Our target is a fibronectin type-III domain from the human protein called Target of Nesh-SH3. The site spans several beta strands and their neighbouring loops, mixing hydrophobic and charged side chains.

The target sequence: KPLQLVVGTLTPSSVFLSWGFLINPHHDWTLPSHCPNDRFYTIRYREKDKEKKWIFQICPATETIVENLKPNTVYEFGVKDNVEGGIWSKIFNHKTVVG

The binder is an antibody Fv, numbered sequentially along each chain, and it starts as: VH: EVQLVESGGGLVQPGGSLRLSCAASGFTSSNYYMHWVRQAPGKGLEWVASIYTFGGITSYADSVKGRFTISADTSKNTAYLQMNSLRAEDTAVYYCARANQLPKFYWGQGTLVTVSS VL: DIQMTQSPSSLSASVGDRVTITCRASQSISEYLAWYQQKPGKAPKLLIYSPNDDQSGVPSRFSGSRSGTDFTLTISSLQPEDFATYYCQQLNSRRGTFGQGTKVEIK

Backbone model:
């Protein structure tokens, strides 16, 4: 299933990203076995409406910071689990604050 | 331009310790992923340890786990490898490799560690 | 750990030859693999990475492909500066292990 991604503003040039799944009553997501092989996620982002290539960032956690963004600019964000057949999350649009 | 400079290598007796440093300049991201990778004389590349600086998440090769500790001081733009209980088989050139945006790793020129009696 | 088995260990080729080098992963690494070139006395240099195919400044004669857990680096027309040792590295986990290397020598 696709991951759920949350994007929040930190500064005019950076955003905070956090992602995960709904907690499964039968399986605690905090179990040590959920990261036995140091599972990675990939984040993609780009400036919206500029036909730009995606920028990818590999992350061994469920949250990170994306820096060096333009202020007052709409960016598209997505995340996927790096397992075989992993599915990209929905694209989330987020506008950085004015400087 | 980005640059990585390793230092701290040298000659040490078995059982000894060394601390390697990887000083970075020219990188634009405050959070990064980096490896220490070593290469024994005439041999291939061997991953040793890695760190993701957001959250301080580390990993180690089985051959060094418990003996080596990777760390980073982001305020000094420098990463470290503390090597304890050194063995002859740890003799190698040690490289640091760091990515501003994964997967684009940049590499230093390496520092030689020689472990011998 | 994910083992990367690289073949051949060495090969001899002439300028202009097509050269292929393979890495097989011991388990799925999805598409996350990097190829490096290393010349004697120098640090490795990144050539190709997935999922972002190529690097700025890398000649178009270098290409990578994947079939399941088998990854191939191809040099379409070998040049004098391509005589070096090549390594793969899996990037599907924090324990980014390398293949043992392939030395490409002049025939």
């Amino acid at each position: 299933k696709p991951l759920q991604l949350v994007v929040g503003t930190l500064t005019p040039s950076s955003v905070f990203l956090s992602w995960g799944f709904l907690i499964n009553p039968h399986h605690d997501w905090t179990l040590p076995s959920h990261c036995p092989n140091d599972r990675f996620y990939t984040i993609r982002y780009r400036e919206k409406d500029k036909e730009k290539k995606w920028i990818f960032q590999i992350c061994p956690a469920t949250e990170t910071i994306v820096e060096n963004l333009k202020p007052n600019t709409v960016y598209e964000f997505g995340v996927k689990d790096n397992v075989e057949g992993g599915i990209w999350s929905k694209i989330f649009n987020h506008k950085t604050v004015v400087g | 331009e980005v640059q990585l400079v390793e230092s701290g290598g040298g000659l040490v007796q078995p059982g000894g310790s060394l601390r390697l440093s990887c000083a970075a300049s020219g990188f634009t991201s405050s959070n990064y992923y980096m490896h220490w990778v070593r290469q024994a004389p005439g041999k291939g590349l061997e991953w040793v340890a890695s760190i993701y600086t957001f959250g301080g998440i580390t990993s180690y090769a089985d051959s060094v786990k418990g003996r080596f500790t990777i760390s980073a001081d982001t305020s000094k733009n420098t990463a470290y490898l503390q090597m304890n209980s050194l063995r002859a088989e740890d003799t190698a050139v040690y490289y640091c490799a760091r990515a501003n945006q994964l997967p684009k790793f940049y590499w230093g020129q390496g520092t030689l560690v020689t472990v011998s009696s | 750990d994910i083992q990367m088995t690289q073949s051949p260990s060495s090969l001899s080729a002439s300028v202009g030859d097509r050269v292929t080098i393979t890495c097989r992963a011991s388990q799925s690494i999805s598409e996350y693999l990097a190829w490096y070139q290393q010349k004697p006395g120098k640090a490795p240099k990144l050539l190709i990475y997935s999922p972002n195919d190529d690097q700025s400044g890398v000649p178009s004669r270098f290409s990578g492909s994947r079939s399941g857990t088998d990854f191939t680096l191809t040099i379409s027309s070998l040049q004098p500066e391509d005589f070096a040792t090549y390594y793969c590295q899996q990037l599907n986990s924090r324990r980014g292990t390398f293949g043992q290397g392939t030395k490409v020598e002049i025939k």

Nothing here has been tested at the bench: the structures and all changes in binding are computed predictions. We compare each design with the best so far, which we call the reference.

## Design 1: Heavy-chain 54 and light-chain 93

We begin with heavy-chain phenylalanine 54 to glutamine and light-chain serine 93 to asparagine. The phenylalanine rests against target Phe16, Glu63, Thr64 and Ile65, the serine against target Asp38.

The design scores below the reference. It has no reliably placed complex, so we cannot read new contacts. Losing an aromatic ring from a partly hydrophobic patch is a plausible cause, though either substitution could be responsible.

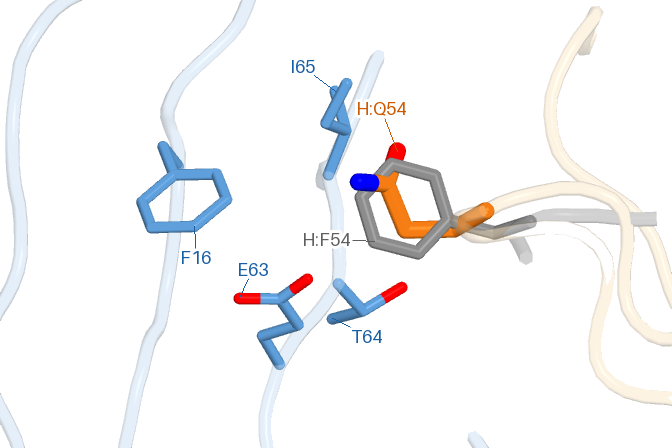
Heavy-chain phenylalanine 54 to glutamine beside target Phe16, Glu63, Thr64 and Ile65, with the old side chain gray, the new one orange and target residues blue. Dashes in these pictures mark polar contacts in a single prediction; a bond that most other predictions lack is treated as absent in the text.

## Design 2: Light-chain 91

Next is light-chain leucine 91 to glutamine, in CDR-L3, where the leucine only grazes target Phe40 and Ile58.

Predicted binding is improved, and this becomes the reference. The glutamine itself just brushes Phe40, but heavy-chain Leu102 now reaches that residue and heavy-chain Pro103 meets target Ile58. The benefit may be indirect, through a resettling of CDR-H3.

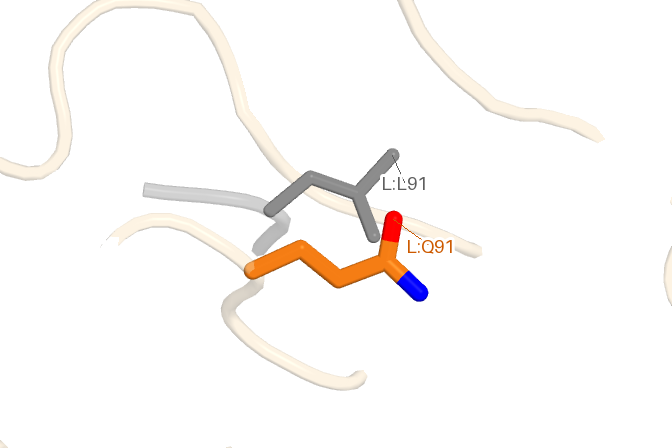
Light-chain leucine 91 to glutamine, with no target residue near enough to draw.

## Design 3: Heavy-chain 33 and 102

Here we take heavy-chain tyrosine 33 to methionine and heavy-chain leucine 102 to isoleucine. The tyrosine touches target Pro60, while the leucine touches Phe40, Ile58 and Pro60.

The pair comes out ahead in the prediction, and we keep both. Met33 lies against target Phe40 and Pro60, Ile102 holds Ile58 and Pro60, and heavy-chain Pro103 lets go of Ile58. A flexible methionine and a branched isoleucine may fit this hydrophobic surface better, but we cannot divide the credit.

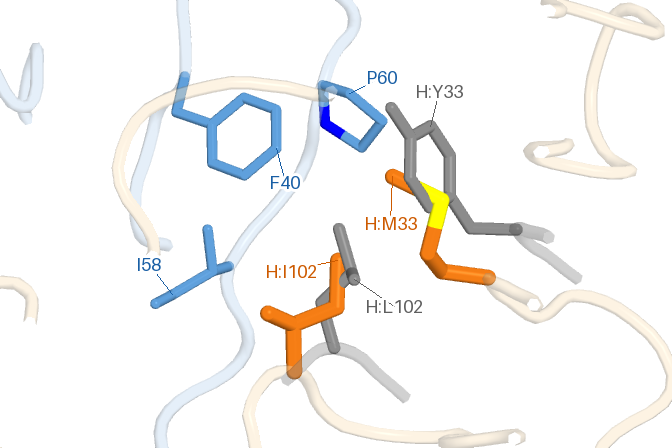
Heavy-chain tyrosine 33 to methionine and leucine 102 to isoleucine, with target Phe40, Ile58 and Pro60.

## Design 4: Heavy-chain 31 and light-chain 32

Now consider heavy-chain asparagine 31 to histidine with light-chain tyrosine 32 to serine. The asparagine skims target Ile65 and Glu67, and the tyrosine leans on Ile58 and Asn82.

The modelled interaction gets much weaker. His31 settles against target Ile65, but Ser32 hardly reaches Asn82, and light-chain Asn92 loses its hydrogen bond to that residue's backbone. The missing ring is the natural suspect.

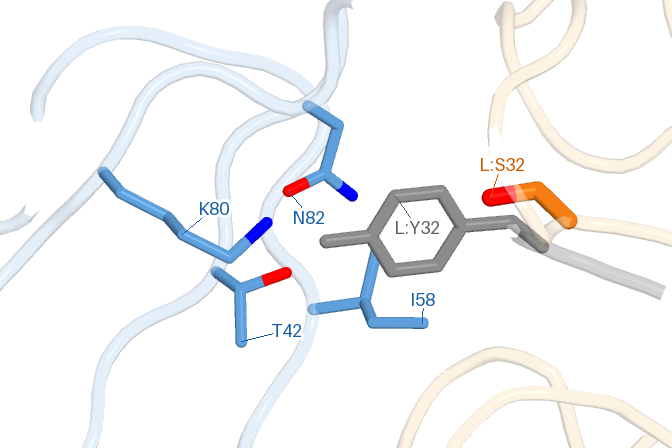
Light-chain tyrosine 32 to serine, with target Thr42, Ile58, Lys80 and Asn82.

## Design 5: Light-chain 32

This design makes light-chain tyrosine 32 to serine alone, again replacing the ring that meets target Ile58 and Asn82.

It scores far below the reference. The serine makes no lasting contact, and the bond from light-chain Asn92 disappears again. This substitution is therefore enough for a large predicted loss, probably because serine is too short to span the gap.

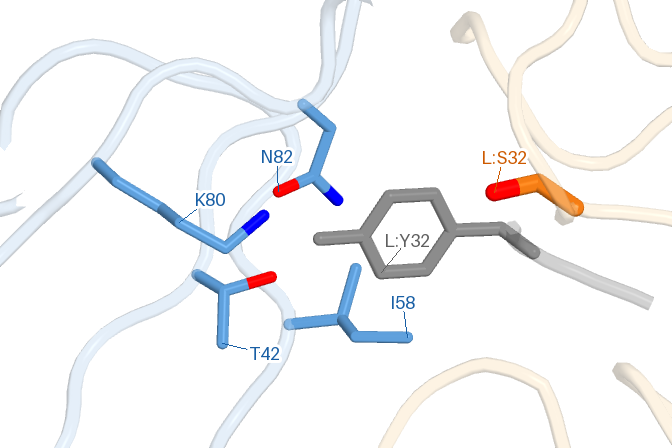
Light-chain tyrosine 32 to serine on its own, near target Thr42, Ile58, Lys80 and Asn82.

## Design 6: Heavy-chain 31 and light-chain 92

We pair heavy-chain asparagine 31 to histidine with light-chain asparagine 92 to phenylalanine. The first asparagine grazes target Ile65 and Glu67; the second hydrogen-bonds to the backbone of target Asn82.

Predicted binding is essentially unchanged, so the reference stays. His31 touches target Ile65. Phe92 lies against Arg39, Asn82 and Val83 and bonds backbone to backbone with Phe40, as light-chain Arg94 now does with target Asp38. These gains may simply offset the lost asparagine bond.

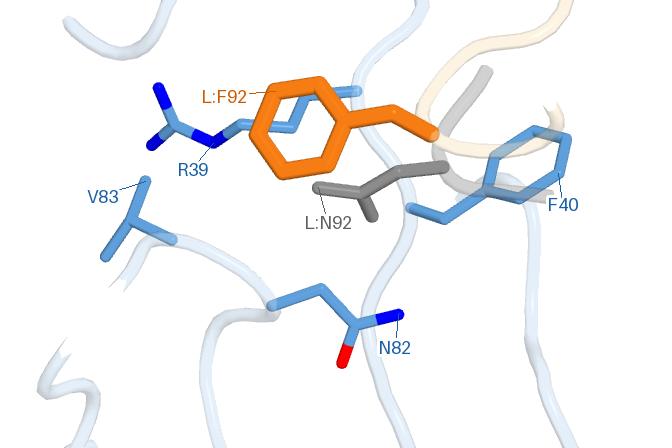
Light-chain asparagine 92 to phenylalanine, with target Arg39, Phe40, Asn82 and Val83.

## Design 7: Heavy-chain 29 and light-chain 51

The substitutions are heavy-chain serine 29 to leucine and light-chain proline 51 to isoleucine. The serine is at the fringe of target Glu67, and the proline has no stable contact.

This design scores above the reference and replaces it. Ile51 reaches target Phe56, a suitable hydrophobic partner. Leu29 makes no steady contact, but its loop's contacts shift: heavy-chain Thr28 takes over from Ser30 in bonding to target Glu67, and heavy-chain Asn31 meets target Ile65. Light-chain Arg94 leaves target Pro60. Either the new packing or the loop rearrangement could explain the gain.

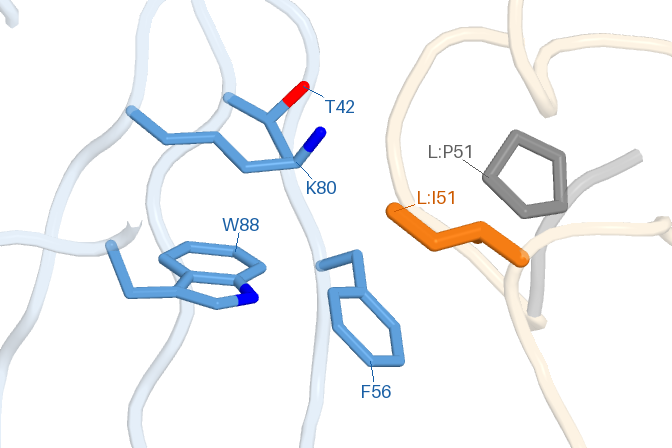
Light-chain proline 51 to isoleucine, with target Thr42, Phe56, Lys80 and Trp88.

## Design 8: Light-chain 51 and 54

In CDR-L2 we take light-chain isoleucine 51 to lysine and aspartate 54 to glutamine. They touch target Phe56 and Lys53, respectively.

The result falls far behind in the prediction. Neither new residue holds the target, and heavy-chain Thr28, Asn31 and Tyr32 lose bonds to target Glu67, although heavy-chain Ser30 regains one. Trading a hydrophobic contact for a charge, and removing an acid beside a lysine, could both contribute.

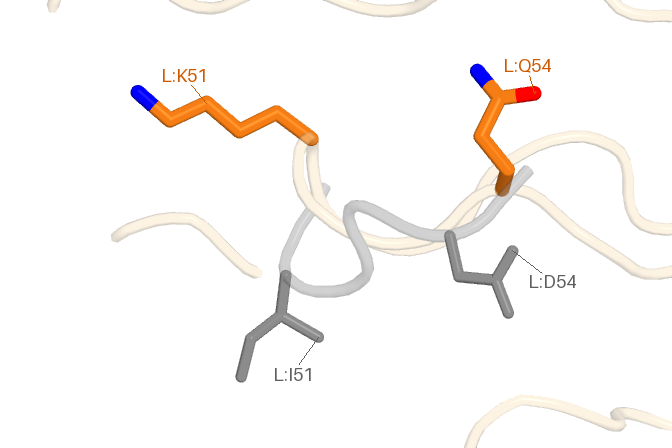
Light-chain isoleucine 51 to lysine and aspartate 54 to glutamine, with the old binder laid onto the new pose and no target residue near enough to draw.

## Design 9: Heavy-chain 101 and light-chain 30

Next come heavy-chain glutamine 101 to phenylalanine and light-chain serine 30 to arginine. The glutamine hydrogen-bonds to target Tyr45 and Gln57 and touches Ile55; the serine sits against target Glu84.

Predicted binding is sharply reduced, with no dependable pose to inspect. Phenylalanine cannot make the glutamine's side-chain hydrogen bonds, which may matter, but the bulky arginine could also be at fault.

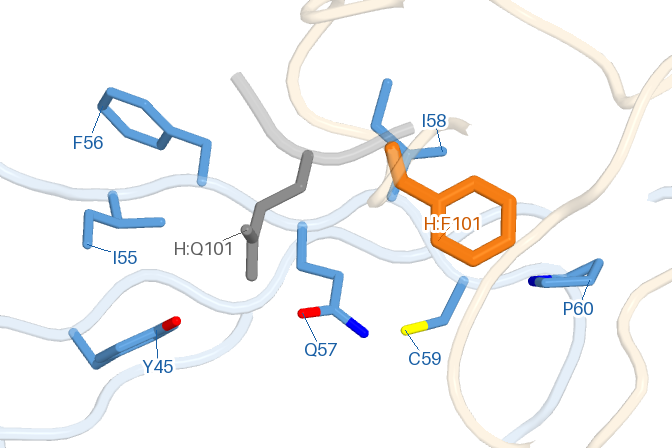
Heavy-chain glutamine 101 to phenylalanine, laid onto the earlier pose, with target Tyr45 and Ile55 through Pro60.

## Design 10: Heavy-chain 52 and 100

We change heavy-chain tyrosine 52 to arginine and asparagine 100 to aspartate. The tyrosine covers target Pro60 and Ala61 and bonds to Thr64 and the Glu63 backbone. The asparagine bonds to the target Ile58 backbone through both its main chain and its side chain.

This scores well below the reference. Arg52 keeps the hydrogen bonds but loses Ala61, while Asp100 keeps only the main-chain bond, presumably because its carboxylate cannot act as a donor. Heavy-chain Met33 and Phe54 also lose contact with target Phe40 and Ile65, respectively, suggesting a wider loosening.

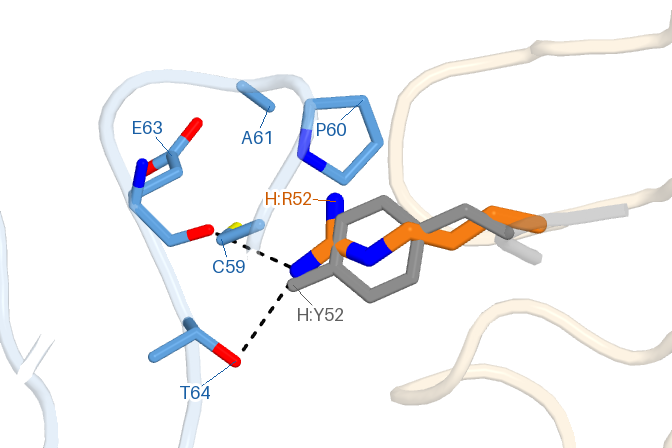
Heavy-chain tyrosine 52 to arginine, with target Cys59, Pro60, Ala61, Glu63 and Thr64.

## Design 11: Heavy-chain 31

Here is heavy-chain asparagine 31 to histidine by itself. The asparagine now touches target Ile65 and hydrogen-bonds to Glu67.

The design comes out about level in the prediction and is not kept. Histidine preserves both interactions, so either polar side chain seems able to do this job.

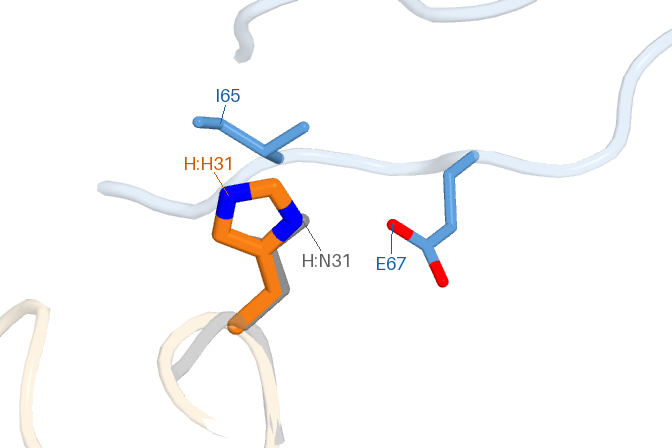
Heavy-chain asparagine 31 to histidine, with target Ile65 and Glu67.

## Design 12: Light-chain 32 and 94

Now we take light-chain tyrosine 32 to tryptophan and arginine 94 to aspartate. The tyrosine lies against target Thr42, Ile58 and Asn82, bonding to Thr42, Lys80 and Asn82. The arginine runs along target Asn37, Asp38 and Phe40, bonding to the Asn37 backbone.

The modelled interaction becomes far weaker, and the complex cannot be placed with confidence. Tryptophan may be too large, or the new aspartate may repel target Asp38.

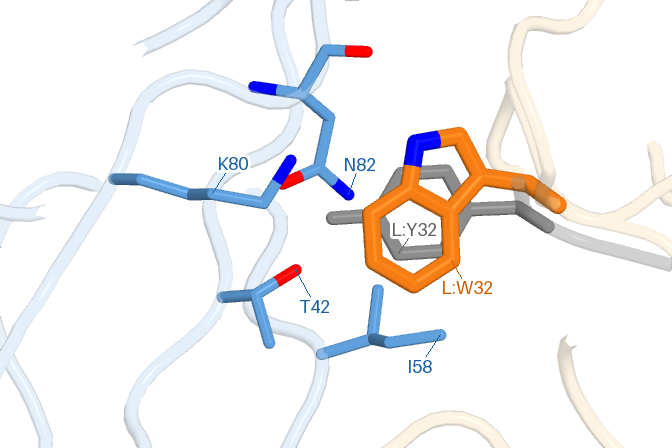
Light-chain tyrosine 32 to tryptophan, laid onto the earlier pose, with target Thr42, Ile58, Lys80 and Asn82.

## Design 13: Heavy-chain 33 and 102 revisited

Heavy-chain methionine 33 to tyrosine and isoleucine 102 to leucine restore the starting residues. The methionine touches target Phe40 and Pro60; the isoleucine touches Phe56 and Ile58 and pairs with the Phe56 backbone.

Predicted binding is greatly reduced. Tyr33 keeps the methionine's partners, but Leu102 loses Ile58, and heavy-chain Tyr52 and light-chain Tyr32 lose bonds to target Glu63 and Lys80, respectively. This agrees with design 3 and suggests that shape matters here, again without separating the substitutions.

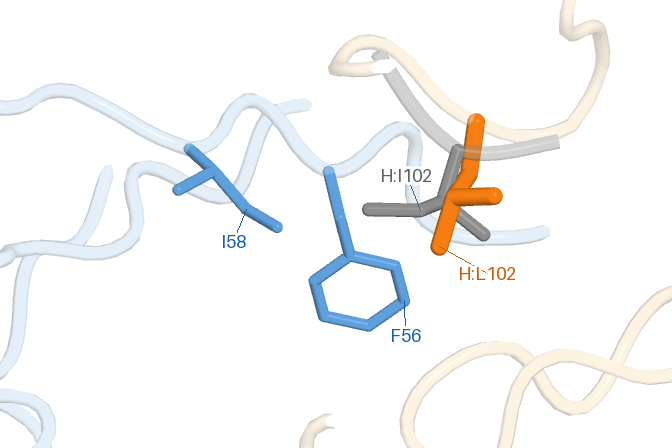
Heavy-chain isoleucine 102 to leucine, with target Phe56 and Ile58.

## Design 14: Heavy-chain 55 and 99

We turn to heavy-chain glycine 55 to lysine and alanine 99 to isoleucine. Neither old residue has a steady contact with the target.

The modelled interaction gets stronger, giving us a new reference. Lys55 lies against target Ala61 and forms a salt bridge with Glu63, although light-chain Tyr32 loses its bond to target Lys80. The charge pairing is the visible explanation, but Ile99, still out of contact, might help by supporting CDR-H3.

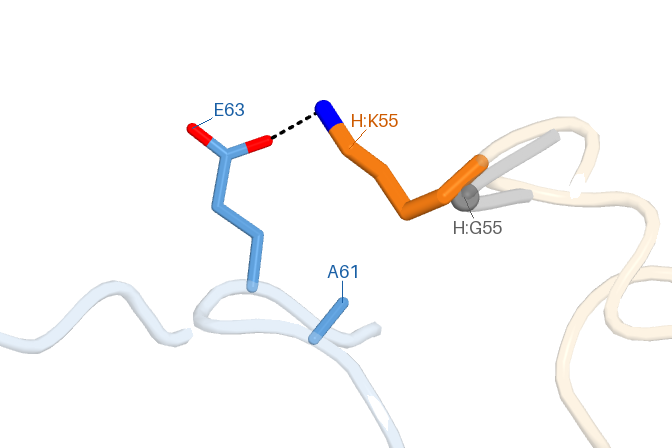
Heavy-chain glycine 55 to lysine, with target Ala61 and Glu63.

## Design 15: Heavy-chain 26 and light-chain 32

This design combines heavy-chain glycine 26 to alanine with light-chain tyrosine 32 to phenylalanine. The glycine just brushes target Asn68. The tyrosine touches target Thr42, Ile58 and Asn82 and bonds to Thr42 and Asn82.

It scores about the same, and the reference stands. Ala26 remains marginal, while Phe32 keeps the packing without the hydrogen bonds. Set beside the serine result, this suggests that the ring matters more than the hydroxyl.

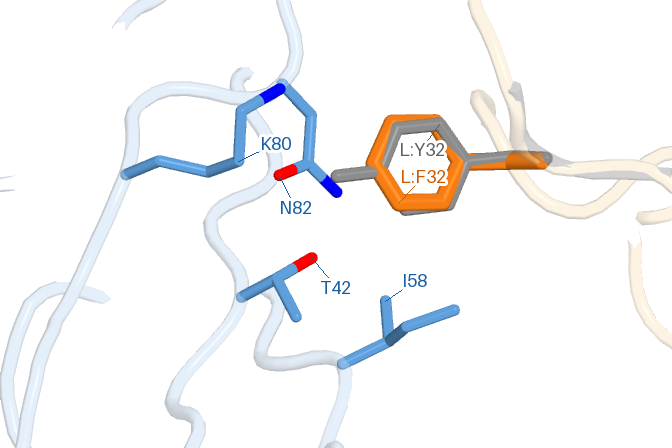
Light-chain tyrosine 32 to phenylalanine, with target Thr42, Ile58, Lys80 and Asn82.

## Design 16: Heavy-chain 26 and light-chain 49

We take heavy-chain glycine 26 to asparagine and, in the framework, light-chain tyrosine 49 to phenylalanine. They only graze target Asn68 and Ile58, respectively.

Predicted binding is effectively unchanged, and neither is kept. Asn26 stays peripheral, and Phe49 meets Ile58 more fully, apparently too small a change to matter.

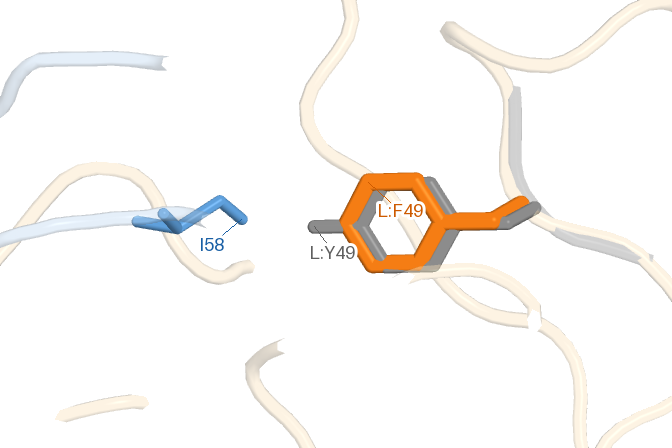
Light-chain tyrosine 49 to phenylalanine, with target Ile58.

## What the predictions favor

The best overall is design 14, which scores far above the start and has a confidently modelled interface. It carries heavy-chain Leu29, Met33, Lys55, Ile99 and Ile102, with light-chain Ile51 and Gln91.

Its sequence: VH: EVQLVESGGGLVQPGGSLRLSCAASGFTLSNYMMHWVRQAPGKGLEWVASIYTFKGITSYADSVKGRFTISADTSKNTAYLQMNSLRAEDTAVYYCARINQIPKFYWGQGTLVTVSS VL: DIQMTQSPSSLSASVGDRVTITCRASQSISEYLAWYQQKPGKAPKLLIYSINDDQSGVPSRFSGSRSGTDFTLTISSLQPEDFATYYCQQQNSRRGTFGQGTKVEIK

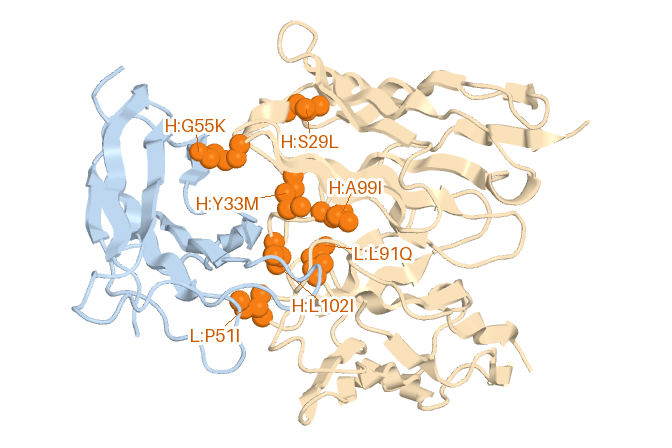
The final complex, target pale blue and binder pale orange, with side chains that differ from the start as orange spheres.

The predictions favor close hydrophobic packing over target Phe40, Phe56, Ile58 and Pro60, supplied by heavy-chain Met33 and Ile102 and light-chain Ile51. They favor a tyrosine or phenylalanine ring at light-chain 32, and keeping the aromatics at heavy-chain 52 and 54 over the stretch from target Pro60 to Ile65.

Around this core, they favor complementary polar groups: heavy-chain Asn100 at the target Ile58 backbone, heavy-chain Gln101 at Tyr45 and Gln57, and CDR-H1 donors at Glu67. Heavy-chain Lys55 and light-chain Arg94 answer the target's acidic Glu63 and Asp38. Heavy-chain 26 and 31 tolerate the alternatives tried.

The clearest thing to avoid is shrinking light-chain 32 to serine. With less certainty, since those substitutions came in pairs, the predictions also argue against making hydrophobic contacts polar, removing hydrogen-bond donors from CDR-H3, and placing an acid beside target Asp38.